The starting design is an antibody Fv modelled against the sulfur carrier subunit of Staphylococcus molybdopterin synthase. Each chain is numbered sequentially.

Target sequence: MQILYFAELKEILKKNTEIIEINDSISVKQLKETINAKYPEVSEKTYQIAVNEEFVQDNDTVKNMDIVALIPPVSGG

Starting design: VH: EVQLQQSGAELVRPGASVKLSCTASGFTSKFYLMHWVKQRPEQGLEWIGRILPVAGLAEYDPSFQGKATITADTSSNTAYLELSSLTSEDTAVYYCTRSKLFTEELVEYWGQGTSVTVSS VL: DIQMTQSPASLSASVGETVTITCRASGNIDDYLAWYQQKQGKSPQLLVYNADNLADGVPSRFSGSGSGTQYSLKINSLQPEDFGSYYCQHILGEDSYTFGGGTKLEVK

Predicted starting complex, target first:
Amino acid sequence: MQILYFAELKEILKKNTEIIEINDSISVKQLKETINAKYPEVSEKTYQIAVNEEFVQDNDTVKNMDIVALIPPVSGG
Amino acid sequence: EVQLQQSGAELVRPGASVKLSCTASGFTSKFYLMHWVKQRPEQGLEWIGRILPVAGLAEYDPSFQGKATITADTSSNTAYLELSSLTSEDTAVYYCTRSKLFTEELVEYWGQGTSVTVSS
Amino acid sequence: DIQMTQSPASLSASVGETVTITCRASGNIDDYLAWYQQKQGKSPQLLVYNADNLADGVPSRFSGSGSGTQYSLKINSLQPEDFGSYYCQHILGEDSYTFGGGTKLEVK
Repeated sequence: MQILYFAELKEILKKNTEIIEINDSISVKQLKETINAKYPEVSEKTYQIAVNEEFVQDNDTVKNMDIVALIPPVSGG
Repeated sequence: EVQLQQSGAELVRPGASVKLSCTASGFTSKFYLMHWVKQRPEQGLEWIGRILPVAGLAEYDPSFQGKATITADTSSNTAYLELSSLTSEDTAVYYCTRSKLFTEELVEYWGQGTSVTVSS
Repeated sequence: DIQMTQSPASLSASVGETVTITCRASGNIDDYLAWYQQKQGKSPQLLVYNADNLADGVPSRFSGSGSGTQYSLKINSLQPEDFGSYYCQHILGEDSYTFGGGTKLEVK
């Protein structure tokens, strides 16, 4: 899957995008756990996850071929 | 049927501000990036910045920090570029352009451009 | 920030010739590079995305190539409608979307 990073996530990680390979599919919860394990520096950050033109919840599925956006909230809001 | 329609030409005085608009039609996704690009007469293209309207997140080229403010109104599918403290260096054609968030594809759609002329 | 150095700045060629325009990035851009054509008085148009993919409707005489920091646009058998300005741009993978300085392609 391809991950897109925005705003503070992009600044902390020093990258806009990354490819992470997964076995067929994982849950959004498992995706968050994968990111937190790989990048402890973002584990306390708040962000929404969007996949396939929709914001998704923890129980939703992400496929290996998906593009996934991690969208932090607007600053000051 | 897919298009980006920009606001009309502007003739403005030095020191004033101007706000340009770019309205998208024929698009169905709220997950897109809107970019602004400057082209001075007989010069190349300069990337100003972009906005992710669904989140209200704008980013700028460092050379446009403090000069440009990019905003969007998702209900009208319109992005805005505000330029402050205008000088002759701001005389240019300004383009909006749109890229899809969830494809690797492209800045495929360009607005027709808005001419801004700064003169005394 | 990634800087894009495009060459040549201007190029004269005859119809039927093959031309090559180059773009060099100051650091690796992982094929996140686009090529645009701009005819005088018109908006830019996408030719190539992700270094080597032709945009829809672009003639097959156009091709993009390269990797890492060095990229090229090639136009085989130049046609009268190909004269104009060409720009490379670093897209996606950086904070800034920097354009190259441009190449003006003129008829000899």

The heavy chain supplies most of the interface. In its CDR-H3, F102 rests against target A50, E53, I67 and A69, and L101 against target L4 and F6. Heavy-chain L52 meets target F6 and I71, heavy-chain L57 covers target A7, P72 and V74, and heavy-chain F31 and V54 share target F55. Heavy-chain S29 hydrogen-bonds to target E53, while heavy-chain E59 and light-chain D95 form salt bridges with target K10. All structures and binding effects here are computed, not measured.

## Candidate 1

Heavy-chain L101V scores level with the starting design and is not kept. The shorter valine only grazes target L4 and F6, where leucine sits snugly, so some loosening of this hydrophobic contact appears tolerable.

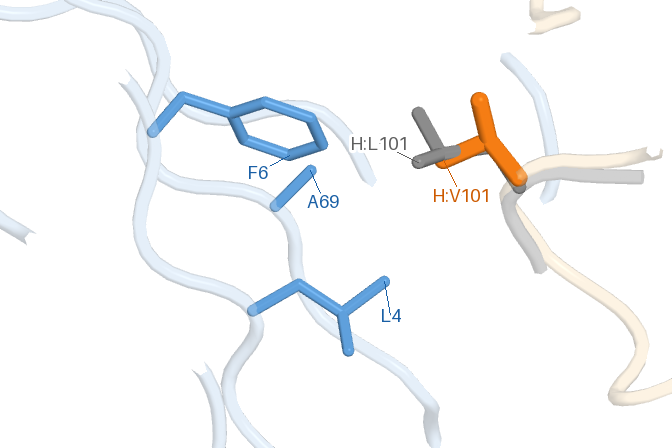
Heavy-chain L101V, with the old side chain in gray, the new one in orange, and target L4, F6 and A69 in blue. Each close-up shows one of several predicted models, with close polar atoms joined by dashes; only those that persist from model to model count as bonds in the text.

## Candidate 2

Light-chain E94Y is predicted to boost binding and joins the parent sequence. Glutamate hardly reaches target K10 and N16. Tyrosine lies against target L4, F6 and N16 and hydrogen-bonds to the backbone of target Y5 and N16, while light-chain D95 gains a hydrogen bond to target N16. A ring with a polar tip probably suits this mix of hydrophobic side chains and accessible backbone.

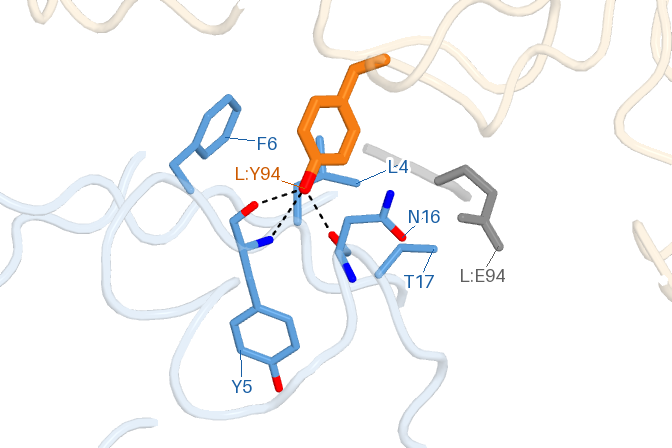
Light-chain E94Y with target L4, Y5, F6 and N16, the old binder overlaid on the new pose.

## Candidate 3

Heavy-chain F102S + light-chain Y94H scores below the parent sequence and is dropped. Serine gives up phenylalanine's hold on target A50, E53 and A69 and only brushes I67. Histidine loses tyrosine's packing and backbone hydrogen bonds, keeping a faint contact with target N16. A new hydrogen bond from heavy-chain T103 to target Q2 does not appear to compensate. Either mutation, or both, could be responsible.

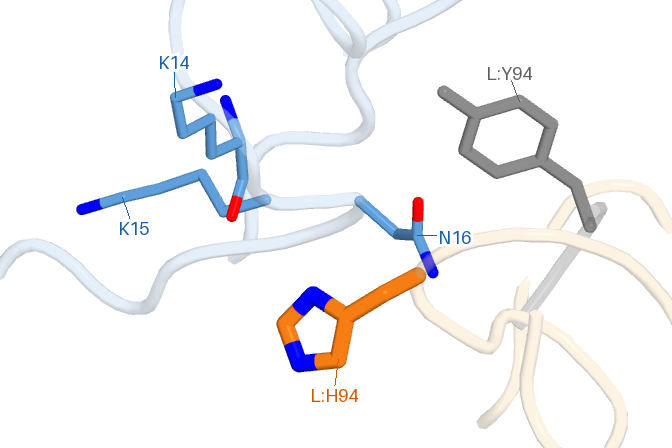
Light-chain Y94H with target K14, K15 and N16, the old binder overlaid on the new pose.

## Candidate 4

Light-chain L92Q leaves predicted binding about the same and is not adopted. Leucine's packing against target N16 gives way to a hydrogen bond from the glutamine's backbone to that residue, apparently an even trade.

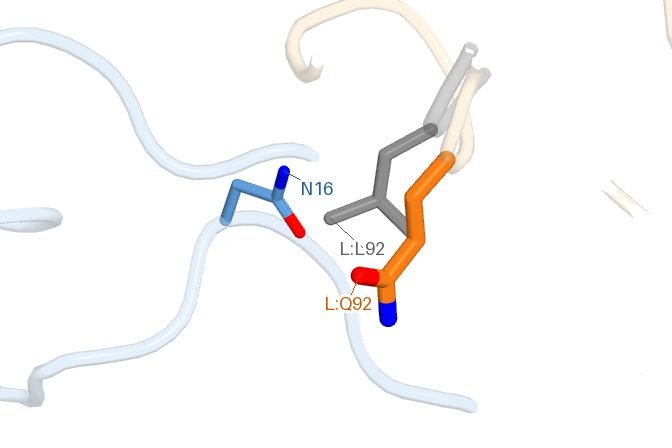
Light-chain L92Q beside target N16.

## Candidate 5

With heavy-chain T103S+E104P, the design scores much like the parent sequence, which stands. Both positions lose a marginal contact with target I67, and heavy-chain F102 adds one with target V51. Neither original side chain seems essential.

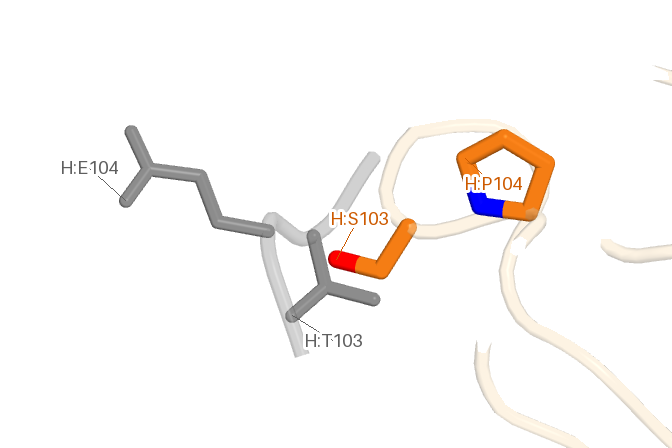
Heavy-chain T103S+E104P, the old binder overlaid on the new pose, with no target residue near enough to draw.

## Candidate 6

Heavy-chain F102Y is predicted to diminish binding and is discarded. The ring leaves target A50, E53, I67 and A69 and merely skims L4. Tyrosine adds only a hydroxyl, which suggests that this largely nonpolar patch lacks room or a hydrogen-bond partner for it.

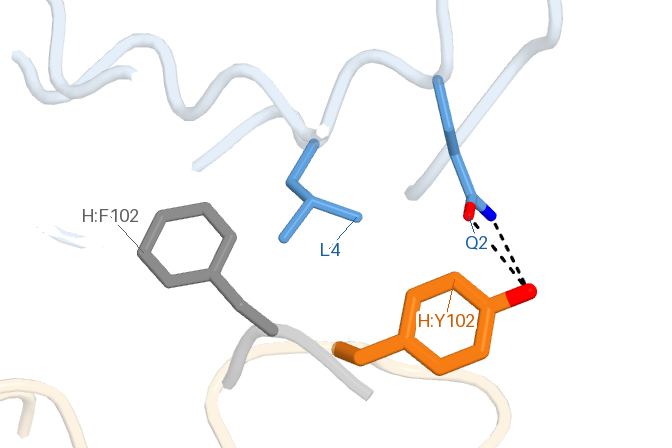
Heavy-chain F102Y with target Q2 and L4, the old binder overlaid on the new pose.

## Candidate 7

Heavy-chain K100P scores above the parent sequence and is carried forward. Neither residue makes lasting contact with the target, so contacts do not explain the gain. Proline restricts the backbone and may steady the loop that presents heavy-chain L101 and F102.

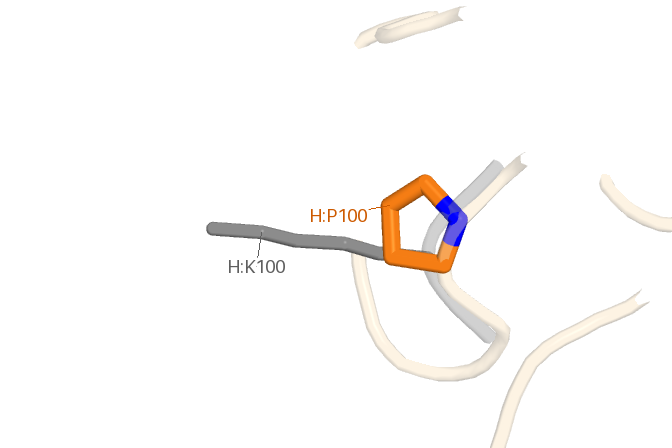
Heavy-chain K100P, with no target residue near enough to draw.

## Candidate 8

Heavy-chain K30Q has little predicted effect and is not retained. Neither lysine nor glutamine consistently engages the target, and the loss of a contact between light-chain L92 and target T17 carries no evident cost.

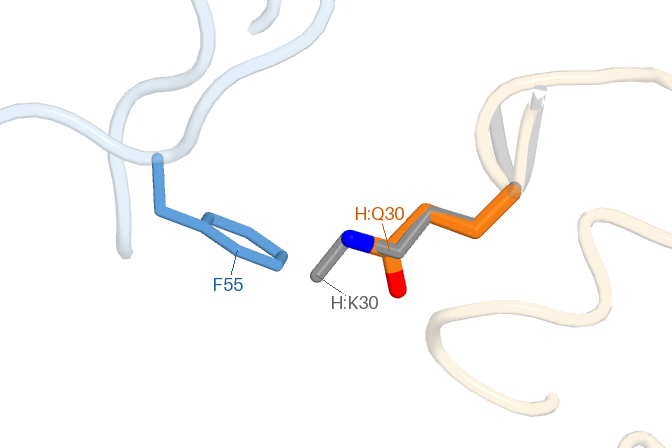
Heavy-chain K30Q near target F55.

## Candidate 9

Heavy-chain L57K + light-chain Y94E scores far below the parent sequence and is rejected. The complex cannot be modelled reliably, so the new contacts are unknown. Lysine puts a charge where leucine covers nonpolar target A7, P72 and V74, and glutamate removes the tyrosine gained in candidate 2. Both plausibly hurt, but their shares cannot be separated.

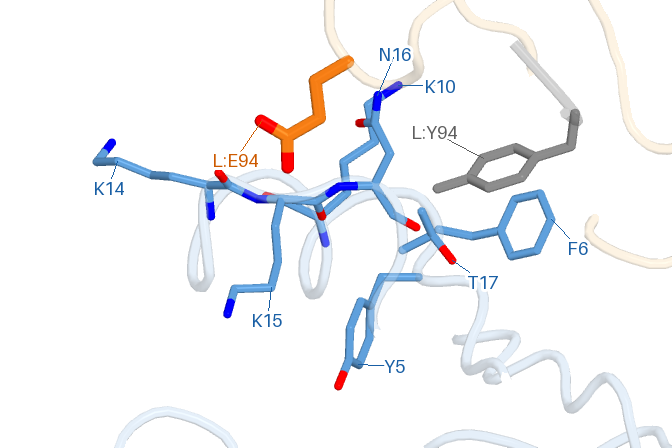
Light-chain Y94E overlaid on the earlier pose, with target Y5, F6, K10 and N16.

## Candidate 10

Heavy-chain F102Y, now in the parent sequence containing heavy-chain P100, is predicted to diminish binding sharply and is not kept. Phenylalanine contacts target A50, V51, E53, I67 and A69, whereas tyrosine retains only I67. The salt bridge from light-chain D95 to target K10 also disappears, suggesting that a poor fit here disturbs distant contacts.

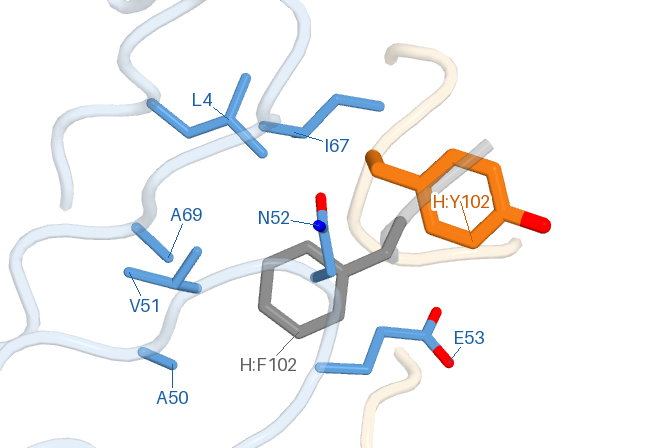
Heavy-chain F102Y among target A50, V51, E53, I67 and A69.

## Candidate 11

Heavy-chain L101G scores far below the parent sequence and is set aside. Leucine's contacts with target L4 and F6 vanish, leaving glycine just within reach of target E53. Heavy-chain F102 trades target I67 for F6, and light-chain D95 loses its salt bridge. Since valine is tolerated in the starting design, this position probably needs some hydrophobic bulk, or a backbone less flexible than glycine's.

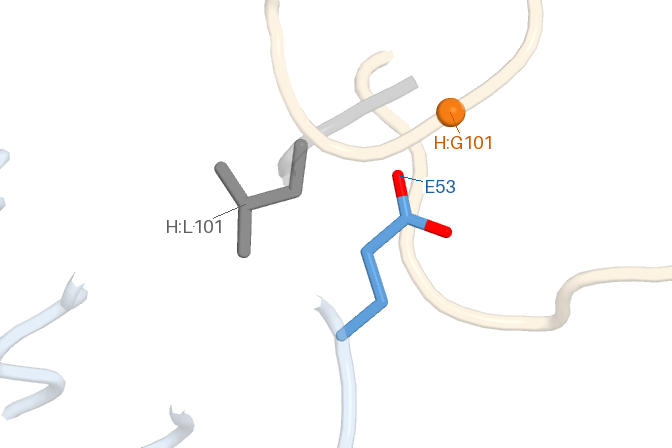
Heavy-chain L101G with target E53, the old binder overlaid on the new pose.

## Candidate 12

Light-chain Y97Q makes no appreciable difference to predicted binding, and the parent sequence stays. This fits the absence of a persistent target contact for either side chain here.

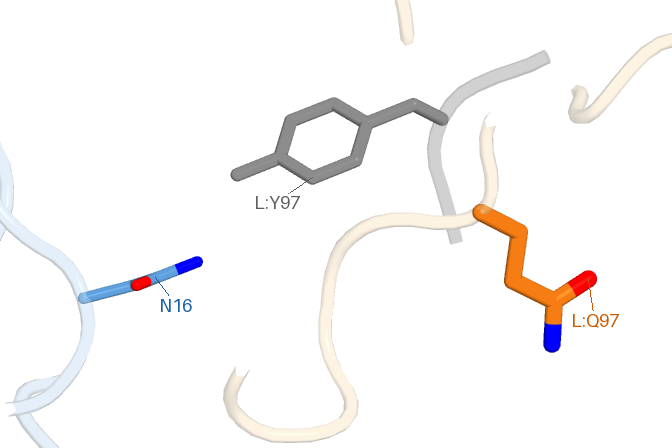
Light-chain Y97Q near target N16.

## Candidate 13

Heavy-chain K30Q+E104D scores on a par with the parent sequence and is not adopted. Heavy-chain position 30 remains unengaged. The shorter aspartate keeps glutamate's charge and its glancing contact with target I67, losing only a similarly faint one with target Q2.

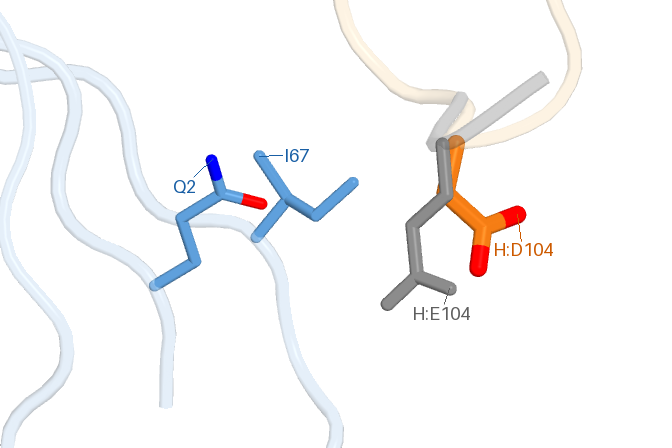
Heavy-chain E104D with target Q2 and I67.

## Candidate 14

Heavy-chain L52Y is predicted to diminish binding greatly, so leucine stays. No dependable pose emerges for the variant. Leucine fits against target F6 and I71, where a larger, rigid ring may simply have no room.

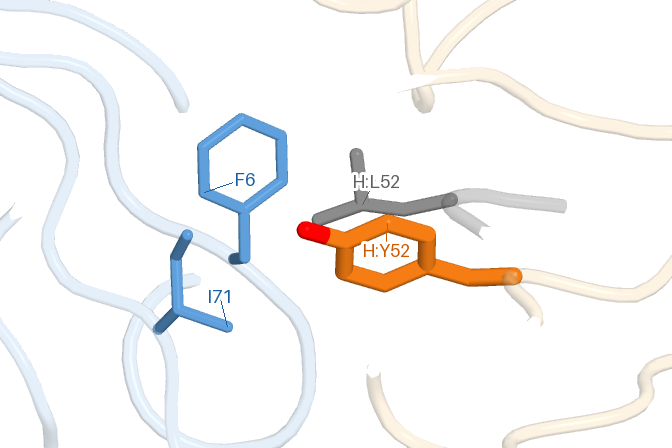
Heavy-chain L52Y with target F6 and I71.

## Candidate 15

With heavy-chain F102P, the design scores far below the parent sequence and is dropped. Its placement on the target is uncertain. Proline probably cannot cover phenylalanine's patch around target A50, I67 and A69, and it may also bend the loop.

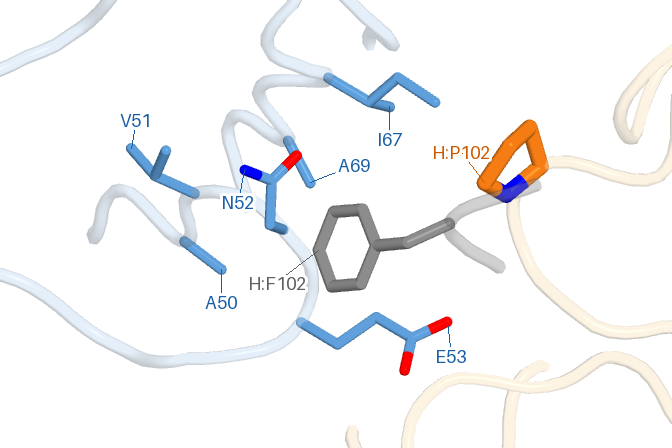
Heavy-chain F102P with target A50, V51, E53, I67 and A69.

## Candidate 16

Heavy-chain K30Q+T103S is predicted to boost binding, and both mutations enter the parent sequence. Their own contacts do not explain this: glutamine stays unengaged, and serine grazes target I67 as threonine does. Elsewhere, hydrogen bonds form from the light-chain L92 backbone to target N16 and from light-chain Y97 to target K10, while heavy-chain L57 loses target P72. A small shift in seating may be responsible. Heavy-chain K30Q alone is neutral, so the gain may come from T103S or require the pair.

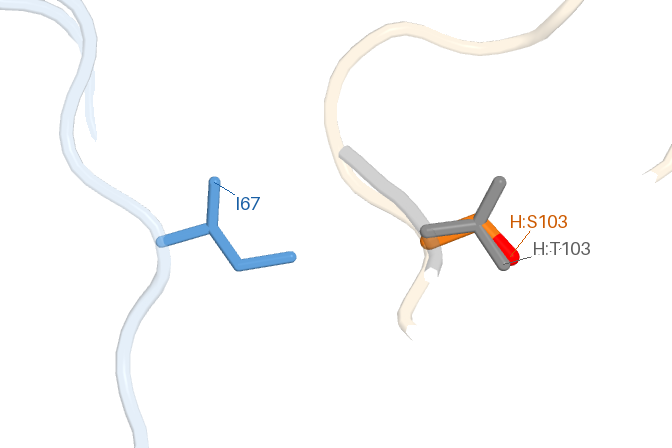
Heavy-chain T103S beside target I67.

## Candidate 17

Heavy-chain F102I scores far below the parent sequence and is rejected. Isoleucine keeps target I67 but meets Q2 and L4 instead of A50, V51, E53 and A69. The backbone hydrogen bond from light-chain L92 to target N16 is also lost. Hydrophobicity alone seems insufficient, and the patch probably favors a flat ring over a branched side chain.

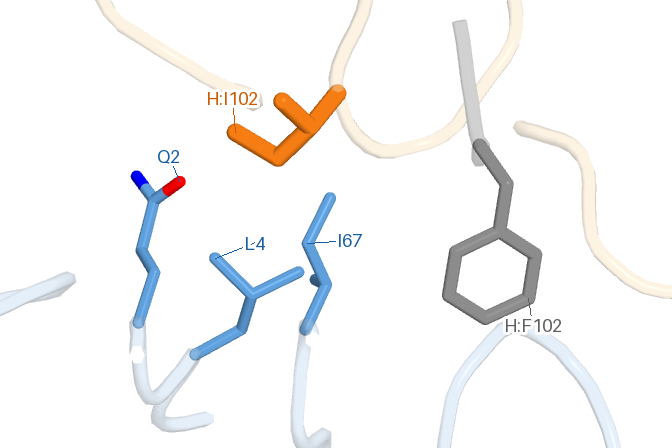
Heavy-chain F102I with target Q2, L4 and I67, the old binder overlaid on the new pose.

## Final design

The best design is candidate 16, carrying heavy-chain K30Q+K100P+T103S and light-chain E94Y. It scores far above the starting design, and its interface is predicted with moderate confidence.

Final sequence: VH: EVQLQQSGAELVRPGASVKLSCTASGFTSQFYLMHWVKQRPEQGLEWIGRILPVAGLAEYDPSFQGKATITADTSSNTAYLELSSLTSEDTAVYYCTRSPLFSEELVEYWGQGTSVTVSS VL: DIQMTQSPASLSASVGETVTITCRASGNIDDYLAWYQQKQGKSPQLLVYNADNLADGVPSRFSGSGSGTQYSLKINSLQPEDFGSYYCQHILGYDSYTFGGGTKLEVK

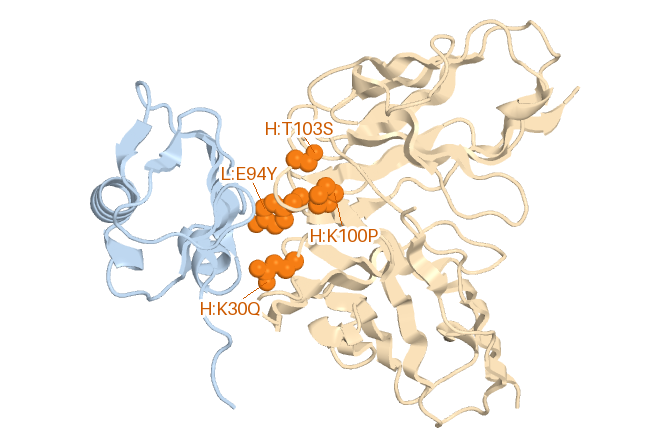
The final complex, with the target in pale blue, the binder in pale orange, and side chains that differ from the start as orange spheres.

## What the target favors

The predictions favor a hydrophobic core with phenylalanine at heavy-chain 102, against target A50, V51, E53, I67 and A69. Target F6 is best served by aliphatic residues at heavy-chain 52 and 101, together with tyrosine at light-chain 94, which also hydrogen-bonds to the target backbone. Heavy-chain F31, V54 and L57 extend this surface, while acidic heavy-chain E59 and light-chain D95 pair with target K10, though none of these is varied alone. Proline is favored at heavy-chain 100, possibly for loop shape.

The predictions disfavor tyrosine, isoleucine or proline at heavy-chain 102, glycine at heavy-chain 101 and tyrosine at heavy-chain 52. Heavy-chain S102 and K57 and light-chain H94 are also suspect, although each appears only alongside another mutation.